Mutating a nanobody against a Sel1 repeat protein

The target is a Sel1 repeat family protein from Halieaceae, possibly just one domain of it: MKITTELSQGIRAFNKRHYEEAFRLLEPLAEAGELRAQLILARLYYAGNGVEKSDSRYHYWLQKSADSGDKSSRARVKKLHRQGKLS

The starting nanobody, numbered sequentially along its chain, is: EVQLQASGGGLVQAGGSLRLSCAASGSISNIVYMAWYRQSPGKERELVAKSGTNNIYYADSVKGRFTISNDAAKNTVDLQMNSLKPEDTAVYYCNAKVVRTVGGIPRVYDVWGQGTQVTVSS

Modelled complex:
């Protein structure tokens, strides 16, 4: 399955550090369940890039990424649960 | 406009196998990902498996028994269902998430195929 133009444009914006643009392009795709968009949104909230930094939204998108099949995200969510950082 | 055609359902004994197929046509370059859902009587439709560009998700209830696969040349997404249980009895639906950009704003919407009945006898 080939990458959509919209996803490609959002990833490119993120790589160029155009974070507000990356968020605008990727948020609808992340809401729809696109994994790469979800991972990028998690990074944006973790660092406060293009959005206000938010641990709760970082955890939200990390969980969504785990639910979309990302093994790294699943492992990190488990670690955060053990540490009591997720409710 | 994306159209989905699902096929491959039927009746099978517990422990048996079935393969569902979903063929996509139309504006297929706008497909973000494809998925299989199922719905049992009296229950909400649930995600079974989802296949994106380089990622696959399975519901816990089907892991190790079901395999989703994607054939880009045929624009199909198949669900191989092994070790079937009576609890897998449901109408199975193929789904695609499709993106359309209007005025520079991406919008994502669902396209659904017709349901196909899978019945697993005990």
């Amino acid at each position: 399955m080939k990458i959509t133009t919209e996803l490609s444009q959002g990833i490119r914006a993120f790589n160029k550090r155009h974070y507000e643009e990356a968020f605008r392009l990727l948020e609808p795709l992340a809401e729809a369940g696109e994994l790469r968009a979800q991972l990028i949104l998690a990074r944006l909230y973790y660092a406060g890039n293009g959005v206000e930094k938010s641990d709760s939204r970082y955890h939200y998108w990390l969980q969504k990424s785990a639910d979309s099949g990302d093994k790294s995200s699943r492992a990190r969510v488990k670690k955060l649960h053990r540490q009591g950082k997720l409710s | 406009e994306v159209q989905l055609q699902a096929s491959g359902g039927g009746l099978v004994q517990a422990g048996g196998s079935l393969r569902l197929s979903c063929a996509a046509s139309g504006s297929i370059s706008n497909i973000v990902y494809m998925a299989w859902y199922r719905q049992s009587p009296g229950k909400e439709r649930e995600l079974v498996a989802k296949s994106g560009t380089n990622n696959i998700y399975y519901a816990d209830s089907v892991k190790g028994r079901f395999t989703i696969s994607n054939d880009a040349a045929k624009n199909t997404v198949d669900l191989q269902m092994n070790s079937l249980k009576p609890e897998d009895t449901a109408v199975y639906y193929c789904n695609a998430k499709v993106v359309r950009t209007v005025g520079g704003i991406p919008r994502v919407y669902d396209v659904w195929g017709q349901g196909t009945q899978v019945t697993v006898s005990s």

The site includes the target's N-terminus from Met1 to Leu7, a stretch from Arg24 to Arg36 where a short loop joins two helices, and a patch around Ser68. All structures and binding effects here are computed, not measured in a laboratory.

Each mutant is made from the parent, the best design so far, and is set aside unless it improves on it. Mutated residues always belong to the nanobody, and the residues they touch belong to the target.

How do Y33F, R100T, G104I and V108L together affect affinity? In CDR1, Tyr33 lies against the target's Ala32 and Gly33 and hydrogen-bonds to the Ala32 backbone. In CDR3, Arg100 grazes Glu6, the Gly104 backbone bonds to Arg24, and Val108 rests on Leu29 and Ala32. Predicted affinity decreases. The mutant cannot be placed reliably, and no single mutation can be blamed.

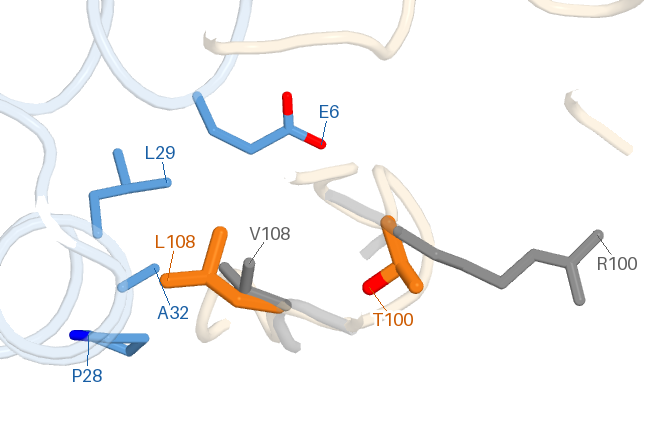
V108L and R100T on the parent's pose, with old side chains gray, new ones orange, and target residues Glu6, Pro28, Leu29 and Ala32 blue. Each close-up shows one of several predicted models, with close polar atoms joined by dashes; only those that persist from model to model count as bonds in the text.

What happens to binding with Y33K and N54D? Tyr33 sits on the Ala32–Gly33 turn, while Asn54 in CDR2 brushes Arg36. Binding likely drops sharply, and the binding mode becomes uncertain. Aspartate could in principle pair with arginine, but nearby opposite charges do not guarantee a gain.

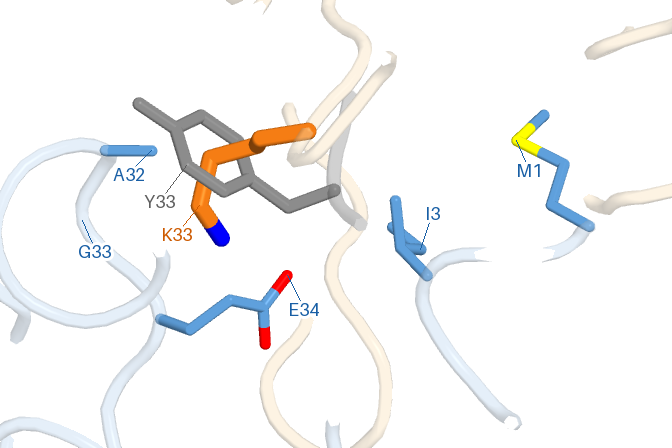
Y33K beside the target's Ala32, Gly33 and Glu34.

If we make Y33H alone, replacing the ring that bonds to Ala32, do we lose affinity? Yes, predicted affinity falls. No dependable complex emerges, so this position matters by itself, and a polar ring is apparently no substitute.

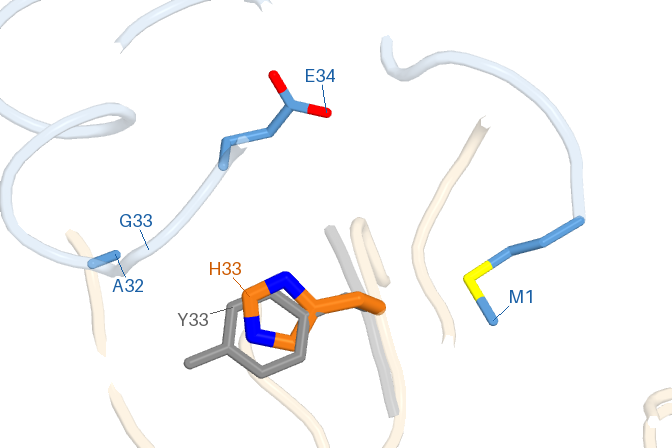
Y33H on the parent's pose, near the target's Ala32 and Gly33.

Do Y33G and I56V give the target a stronger partner? Tyr33 covers the turn, and Ile56 in CDR2 skims Ser68 and Gly69. No, the prediction is a weaker one, with no settled orientation. Glycine may leave CDR1 too flexible, though I56V could contribute.

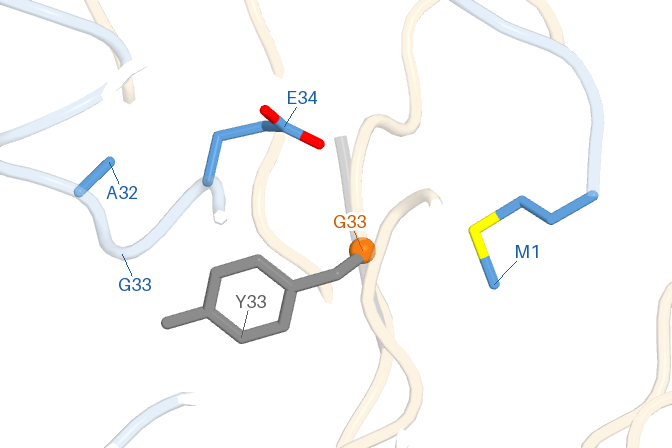
Y33G on the parent's pose, facing the target's Ala32, Gly33 and Glu34.

What is the effect of T53V, T101S, P106V and V108A? Thr53 lightly touches the first three target residues and Arg36, Thr101 hydrogen-bonds to Glu6, Pro106 meets Glu6 and Leu25, and Val108 covers Leu29 and Ala32. Computed affinity decreases. The geometry is unresolved, but trimming positions 101 and 108 plausibly costs CDR3 some contact.

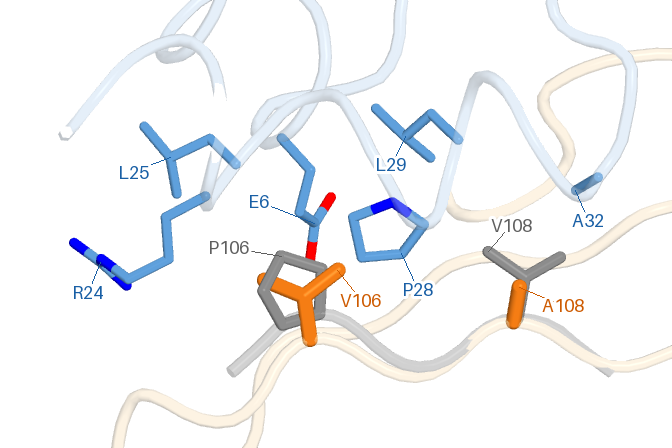
P106V and V108A on the parent's pose, by the target's Leu25, Pro28 and Leu29.

Where does binding go with S51W, N54D, V99S and T101Y? Ser51 and Asn54 only graze Met1 and Arg36, respectively. Val99 nestles among Thr4, Glu6 and Leu29, and Thr101 bonds to Glu6. Binding likely goes far down, without a trustworthy structure. Two bulky rings and a lost hydrophobic contact are all possible causes.

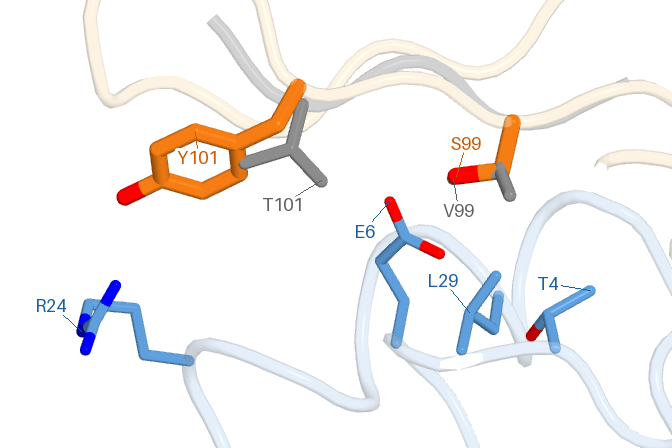
V99S and T101Y on the parent's pose, near the target's Thr4, Glu6 and Leu29.

Do we lose affinity with P106V alone, removing the proline that lies against Glu6 and Leu25? No, predicted affinity is about the same, and the parent stays. Valine keeps Glu6 and trades Leu25 for Pro28, suggesting that proline's rigid ring is dispensable here.

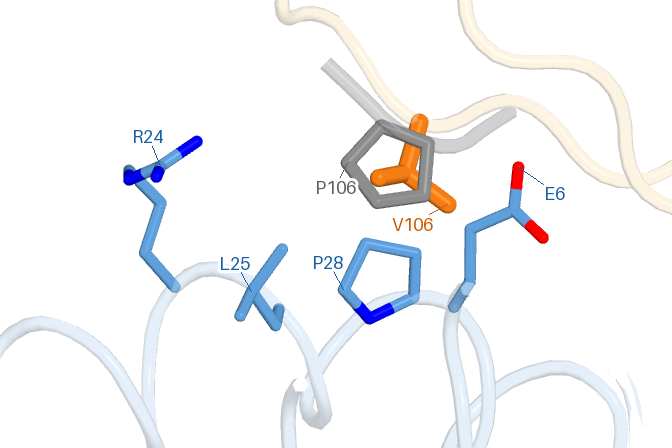
P106V among the target's Glu6, Leu25 and Pro28.

Does Y33V, replacing the tyrosine on Ala32 and Gly33, make a stronger partner? Yes, a much stronger one is predicted, and it becomes the parent. Val33 rests on Gly33 alone. The hydrogen bond to Ala32 is gone, as is one from the nanobody's Lys50 to the Gly33 backbone, so the contacts do not explain the gain. Perhaps a compact side chain fits this turn better than a ring or a long chain, while restraining the loop more than glycine.

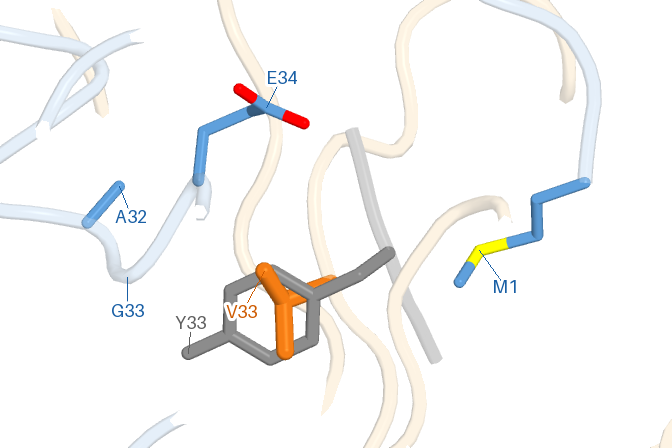
Y33V next to the target's Ala32, Gly33 and Glu34.

How does affinity respond to I31M, T53S, I56T and V99G? Ile31 skims the N-terminus, Thr53 brushes Met1 and Glu34, Ile56 grazes Ser68 and Gly69, and Val99 sits against Thr4, Glu6 and Leu29. Predicted affinity decreases steeply, and the placement is unreliable. Val99 has the most contact to lose, making V99G a suspect.

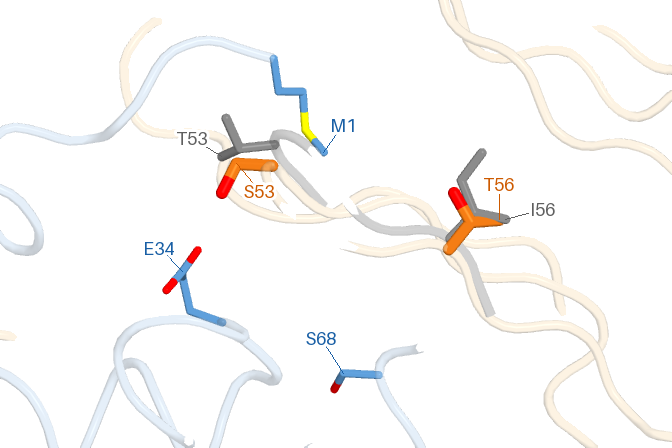
T53S and I56T on the parent's pose, near the target's Met1, Glu34 and Ser68.

What happens with V108W, at a valine that now contacts Pro28 and Ala32? Binding likely goes down. Tryptophan reaches Glu6, Leu25, Pro28 and Leu29 and hydrogen-bonds to the Leu25 backbone, but the nanobody sits differently. The ring may be too large for the parent's arrangement, so richer local contact need not help the whole interface.

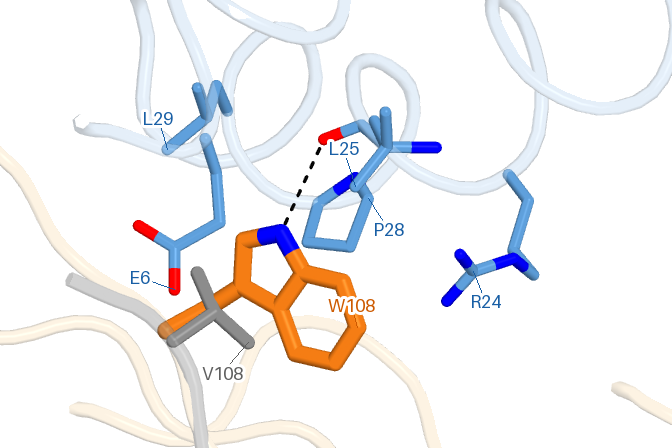
V108W by the target's Leu25, Pro28 and Leu29, with the parent laid onto the mutant's pose.

If we make V32L and S51H, do we lose affinity? Val32 in CDR1 leans on Glu34, and Ser51 in CDR2 hardly reaches Met1. No, we are predicted to gain it, and this is the new parent. Leu32 contacts Thr4 and Leu29, and His51 lies against Met1. Val108 shifts from Pro28 to Leu29, while Val33 loosens from Gly33. Both larger side chains probably fill space beside hydrophobic target residues, though their shares cannot be separated.

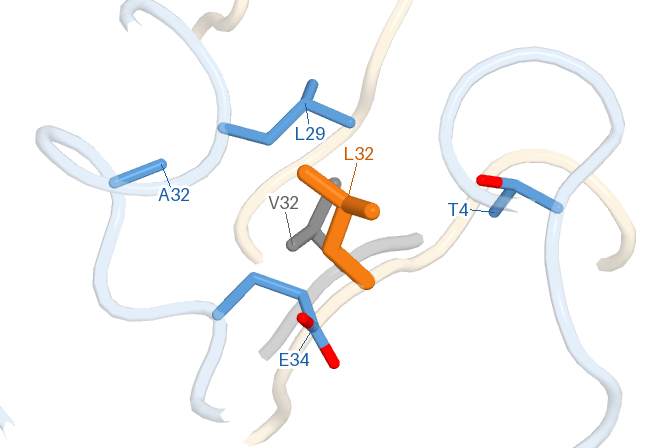
V32L among the target's Thr4, Leu29 and Glu34.

Would K50L, G52I, Y57H and P106V give a stronger partner? Lys50 hydrogen-bonds to Ser68, Gly52 grazes Met1, Tyr57 spans Asp67 to Gly69, and Pro106 meets Glu6 and Leu25. No, a far weaker one is predicted, with no clear binding mode. P106V was harmless earlier, so CDR2 is the likelier source, perhaps through losing lysine's polar tip or crowding position 52.

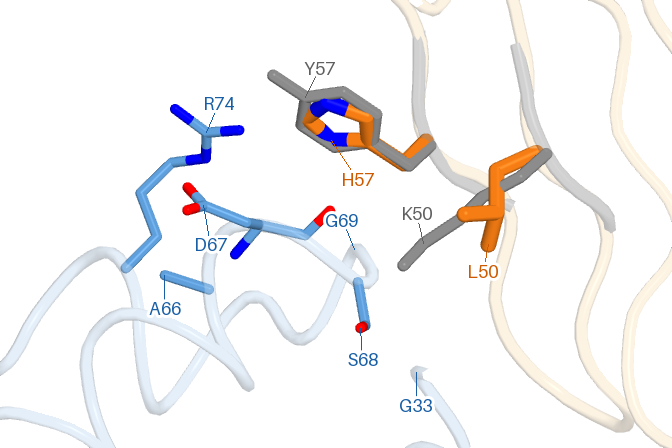
Y57H and K50L on the parent's pose, near the target's Gly33, Asp67 and Ser68.

What do N30Y, I56Q, P106S and V108I do to affinity? Asn30 brushes Thr4 and Ile56 skims Ser68 and Gly69, while Pro106 contacts Glu6 and Leu25, and Val108 contacts Leu29 and Ala32. Computed affinity decreases greatly. With the structure in doubt and all three CDRs altered, the cause stays open.

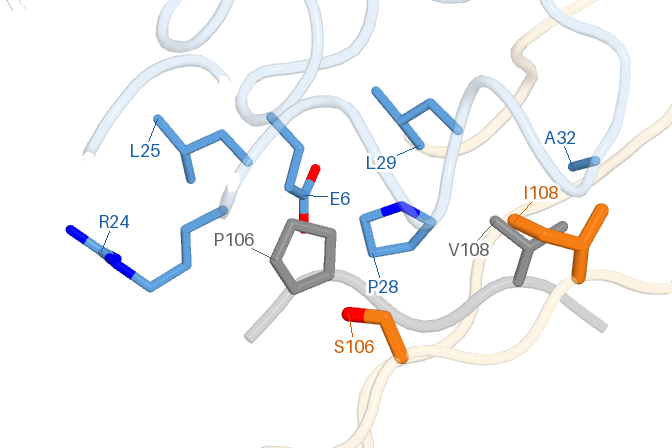
P106S and V108I beside the target's Glu6, Leu25, Leu29 and Ala32.

How does binding fare with K50T and V99R? Lys50 bonds to Ser68, and Val99 is tucked against Thr4, Glu6 and Leu29. It likely plunges, leaving no credible complex. Arginine might pair with Glu6, but it is probably a poor fit where a small hydrophobic group meets Leu29. Shortening Lys50 may also hurt.

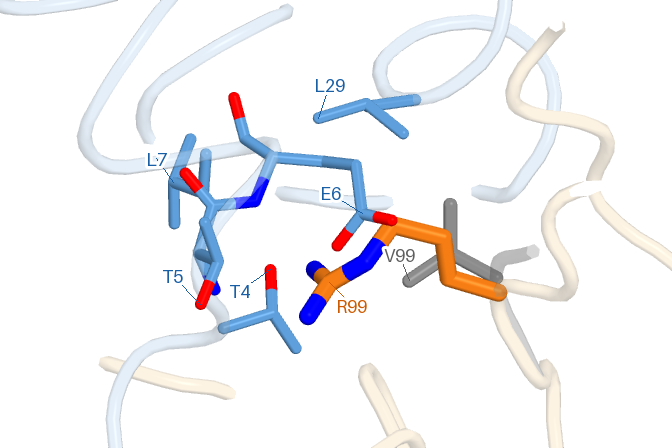
V99R on the parent's pose, near the target's Thr4, Glu6 and Leu29.

Do V33S, T53Y, Y57H and P106T cost us affinity? Val33 now only skims the Ala32–Glu34 turn, Thr53 brushes Met1 and Glu34, Tyr57 spans Asp67 to Gly69, and Pro106 meets Glu6 and Leu25. No, predicted affinity rises, and all four carry forward. Tyr53 lies across Lys2, Ile3 and Leu7, Ser33 grazes Met1, His57 keeps Ser68 and Gly69, and Thr106 contacts Pro28. Leu32 picks up Glu34, and Lys50 bonds to the Gly33 backbone again, while both Lys50 and Asn55 lose their bonds to Ser68. The tyrosine's new hydrophobic contact is a plausible contributor, though this mutant cannot isolate it.

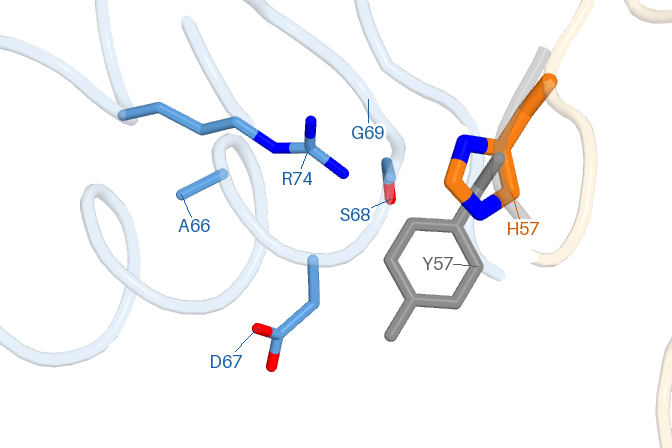
Y57H beside the target's Asp67, Ser68 and Gly69.

Is the nanobody a stronger partner with H51K, N55V, V99L and V108L? His51 rests on Met1, Asn55 on Leu35, Val99 on Glu6 and Leu29, and Val108 on Ala32. No, it is predicted to be much weaker, and its position is uncertain. The leucines may overfill spaces suited to valine, but the CDR2 mutations also disturb existing contacts.

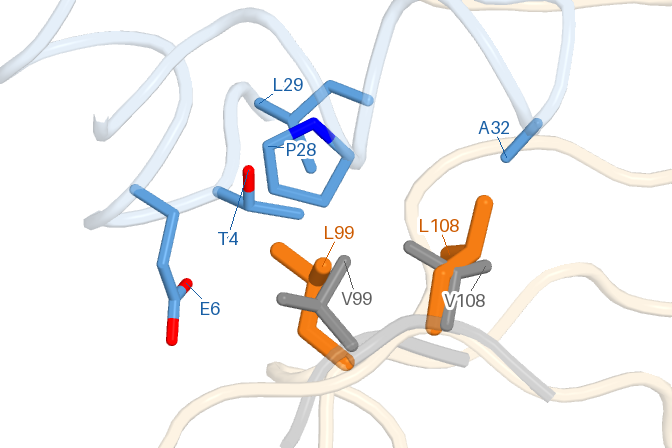
V99L and V108L on the parent's pose, by the target's Glu6, Leu29 and Ala32.

How do I31T, N54R, N55G and V99L affect affinity? Ile31 skims the N-terminus, Asn54 brushes Arg36, Asn55 contacts Leu35, and Val99 contacts Glu6 and Leu29. Predicted affinity decreases sharply, with no reliable structure to inspect. Arg54 may repel the target's Arg36, and the mutations at 55 and 99 could spoil the fit.

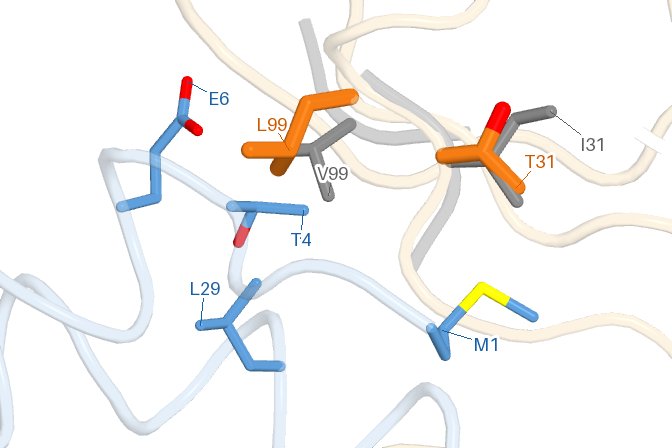
V99L and I31T on the parent's pose, near the target's Met1, Thr4 and Leu29.

What happens with Y53V, at the ring lying across Lys2, Ile3 and Leu7? Binding likely goes down. Valine retains only Ile3. This single mutation supports the idea that position 53 benefits from a side chain broad enough to cover the patch.

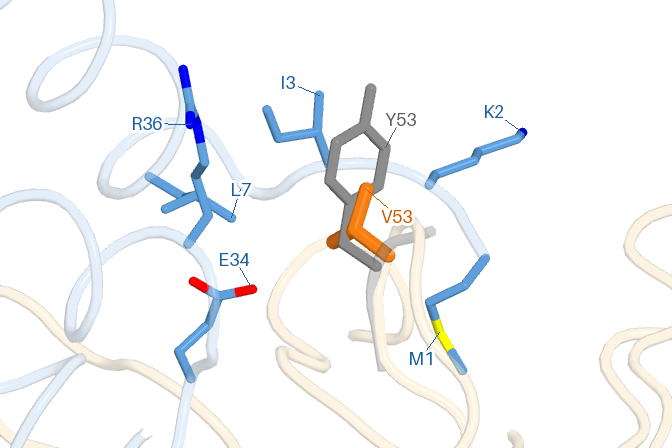
Y53V facing the target's Lys2, Ile3 and Leu7.

If we make L32K and H51M, do we lose affinity? Leu32 sits between Leu29 and Glu34, and His51 rests on Met1. Yes, predicted affinity falls a long way, and no convincing complex forms. Despite the nearby glutamate, lysine may be badly suited to a spot beside Leu29, though H51M could share the blame.

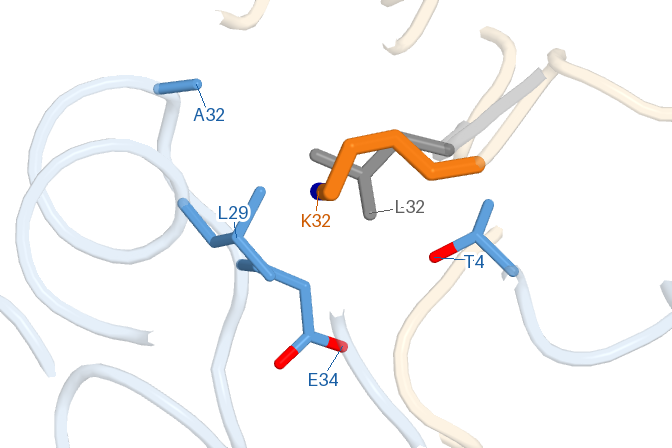
L32K on the parent's pose, near the target's Leu29 and Glu34.

The best design overall differs from the start by V32L, Y33S, S51H, T53Y, Y57H and P106T. It is predicted to bind far better, with a confidently modelled interface.

Its sequence is: EVQLQASGGGLVQAGGSLRLSCAASGSISNILSMAWYRQSPGKERELVAKHGYNNIHYADSVKGRFTISNDAAKNTVDLQMNSLKPEDTAVYYCNAKVVRTVGGITRVYDVWGQGTQVTVSS

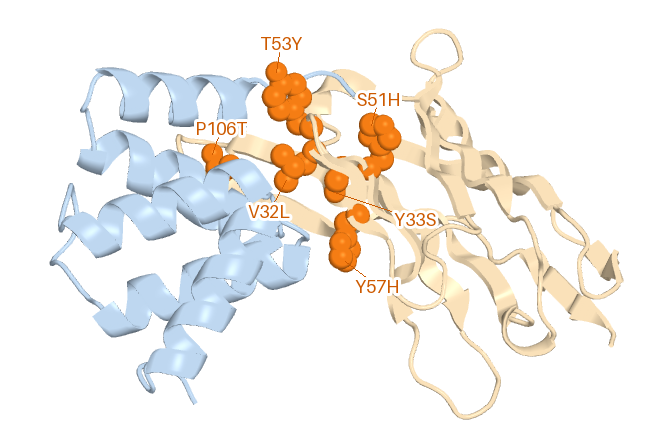
The final complex, with the target pale blue, the nanobody pale orange, and side chains that differ from the start as orange spheres.

For this target, the predictions favor well-fitted, largely nonpolar contact with the N-terminus and the surface around Leu29. The clearest lessons are a compact side chain at nanobody position 33, valine or possibly serine, and a broad aromatic at 53 over the target's Lys2, Ile3 and Leu7. Leu32 against the target's Leu29 and His51 against its Met1 are favored as a pair.

The predictions also favor keeping the small hydrophobic Val99 and Val108 over Leu29 and Ala32, Thr101 bonded to Glu6, Lys50 reaching the Gly33 backbone, and Asn55 on Leu35, although most of that evidence comes from combined mutations. Position 106 is more forgiving, accommodating proline, valine or threonine. They argue against rings at 33, tryptophan at 108 and, more tentatively, long charged side chains at 32 or 99, even with a target glutamate close by.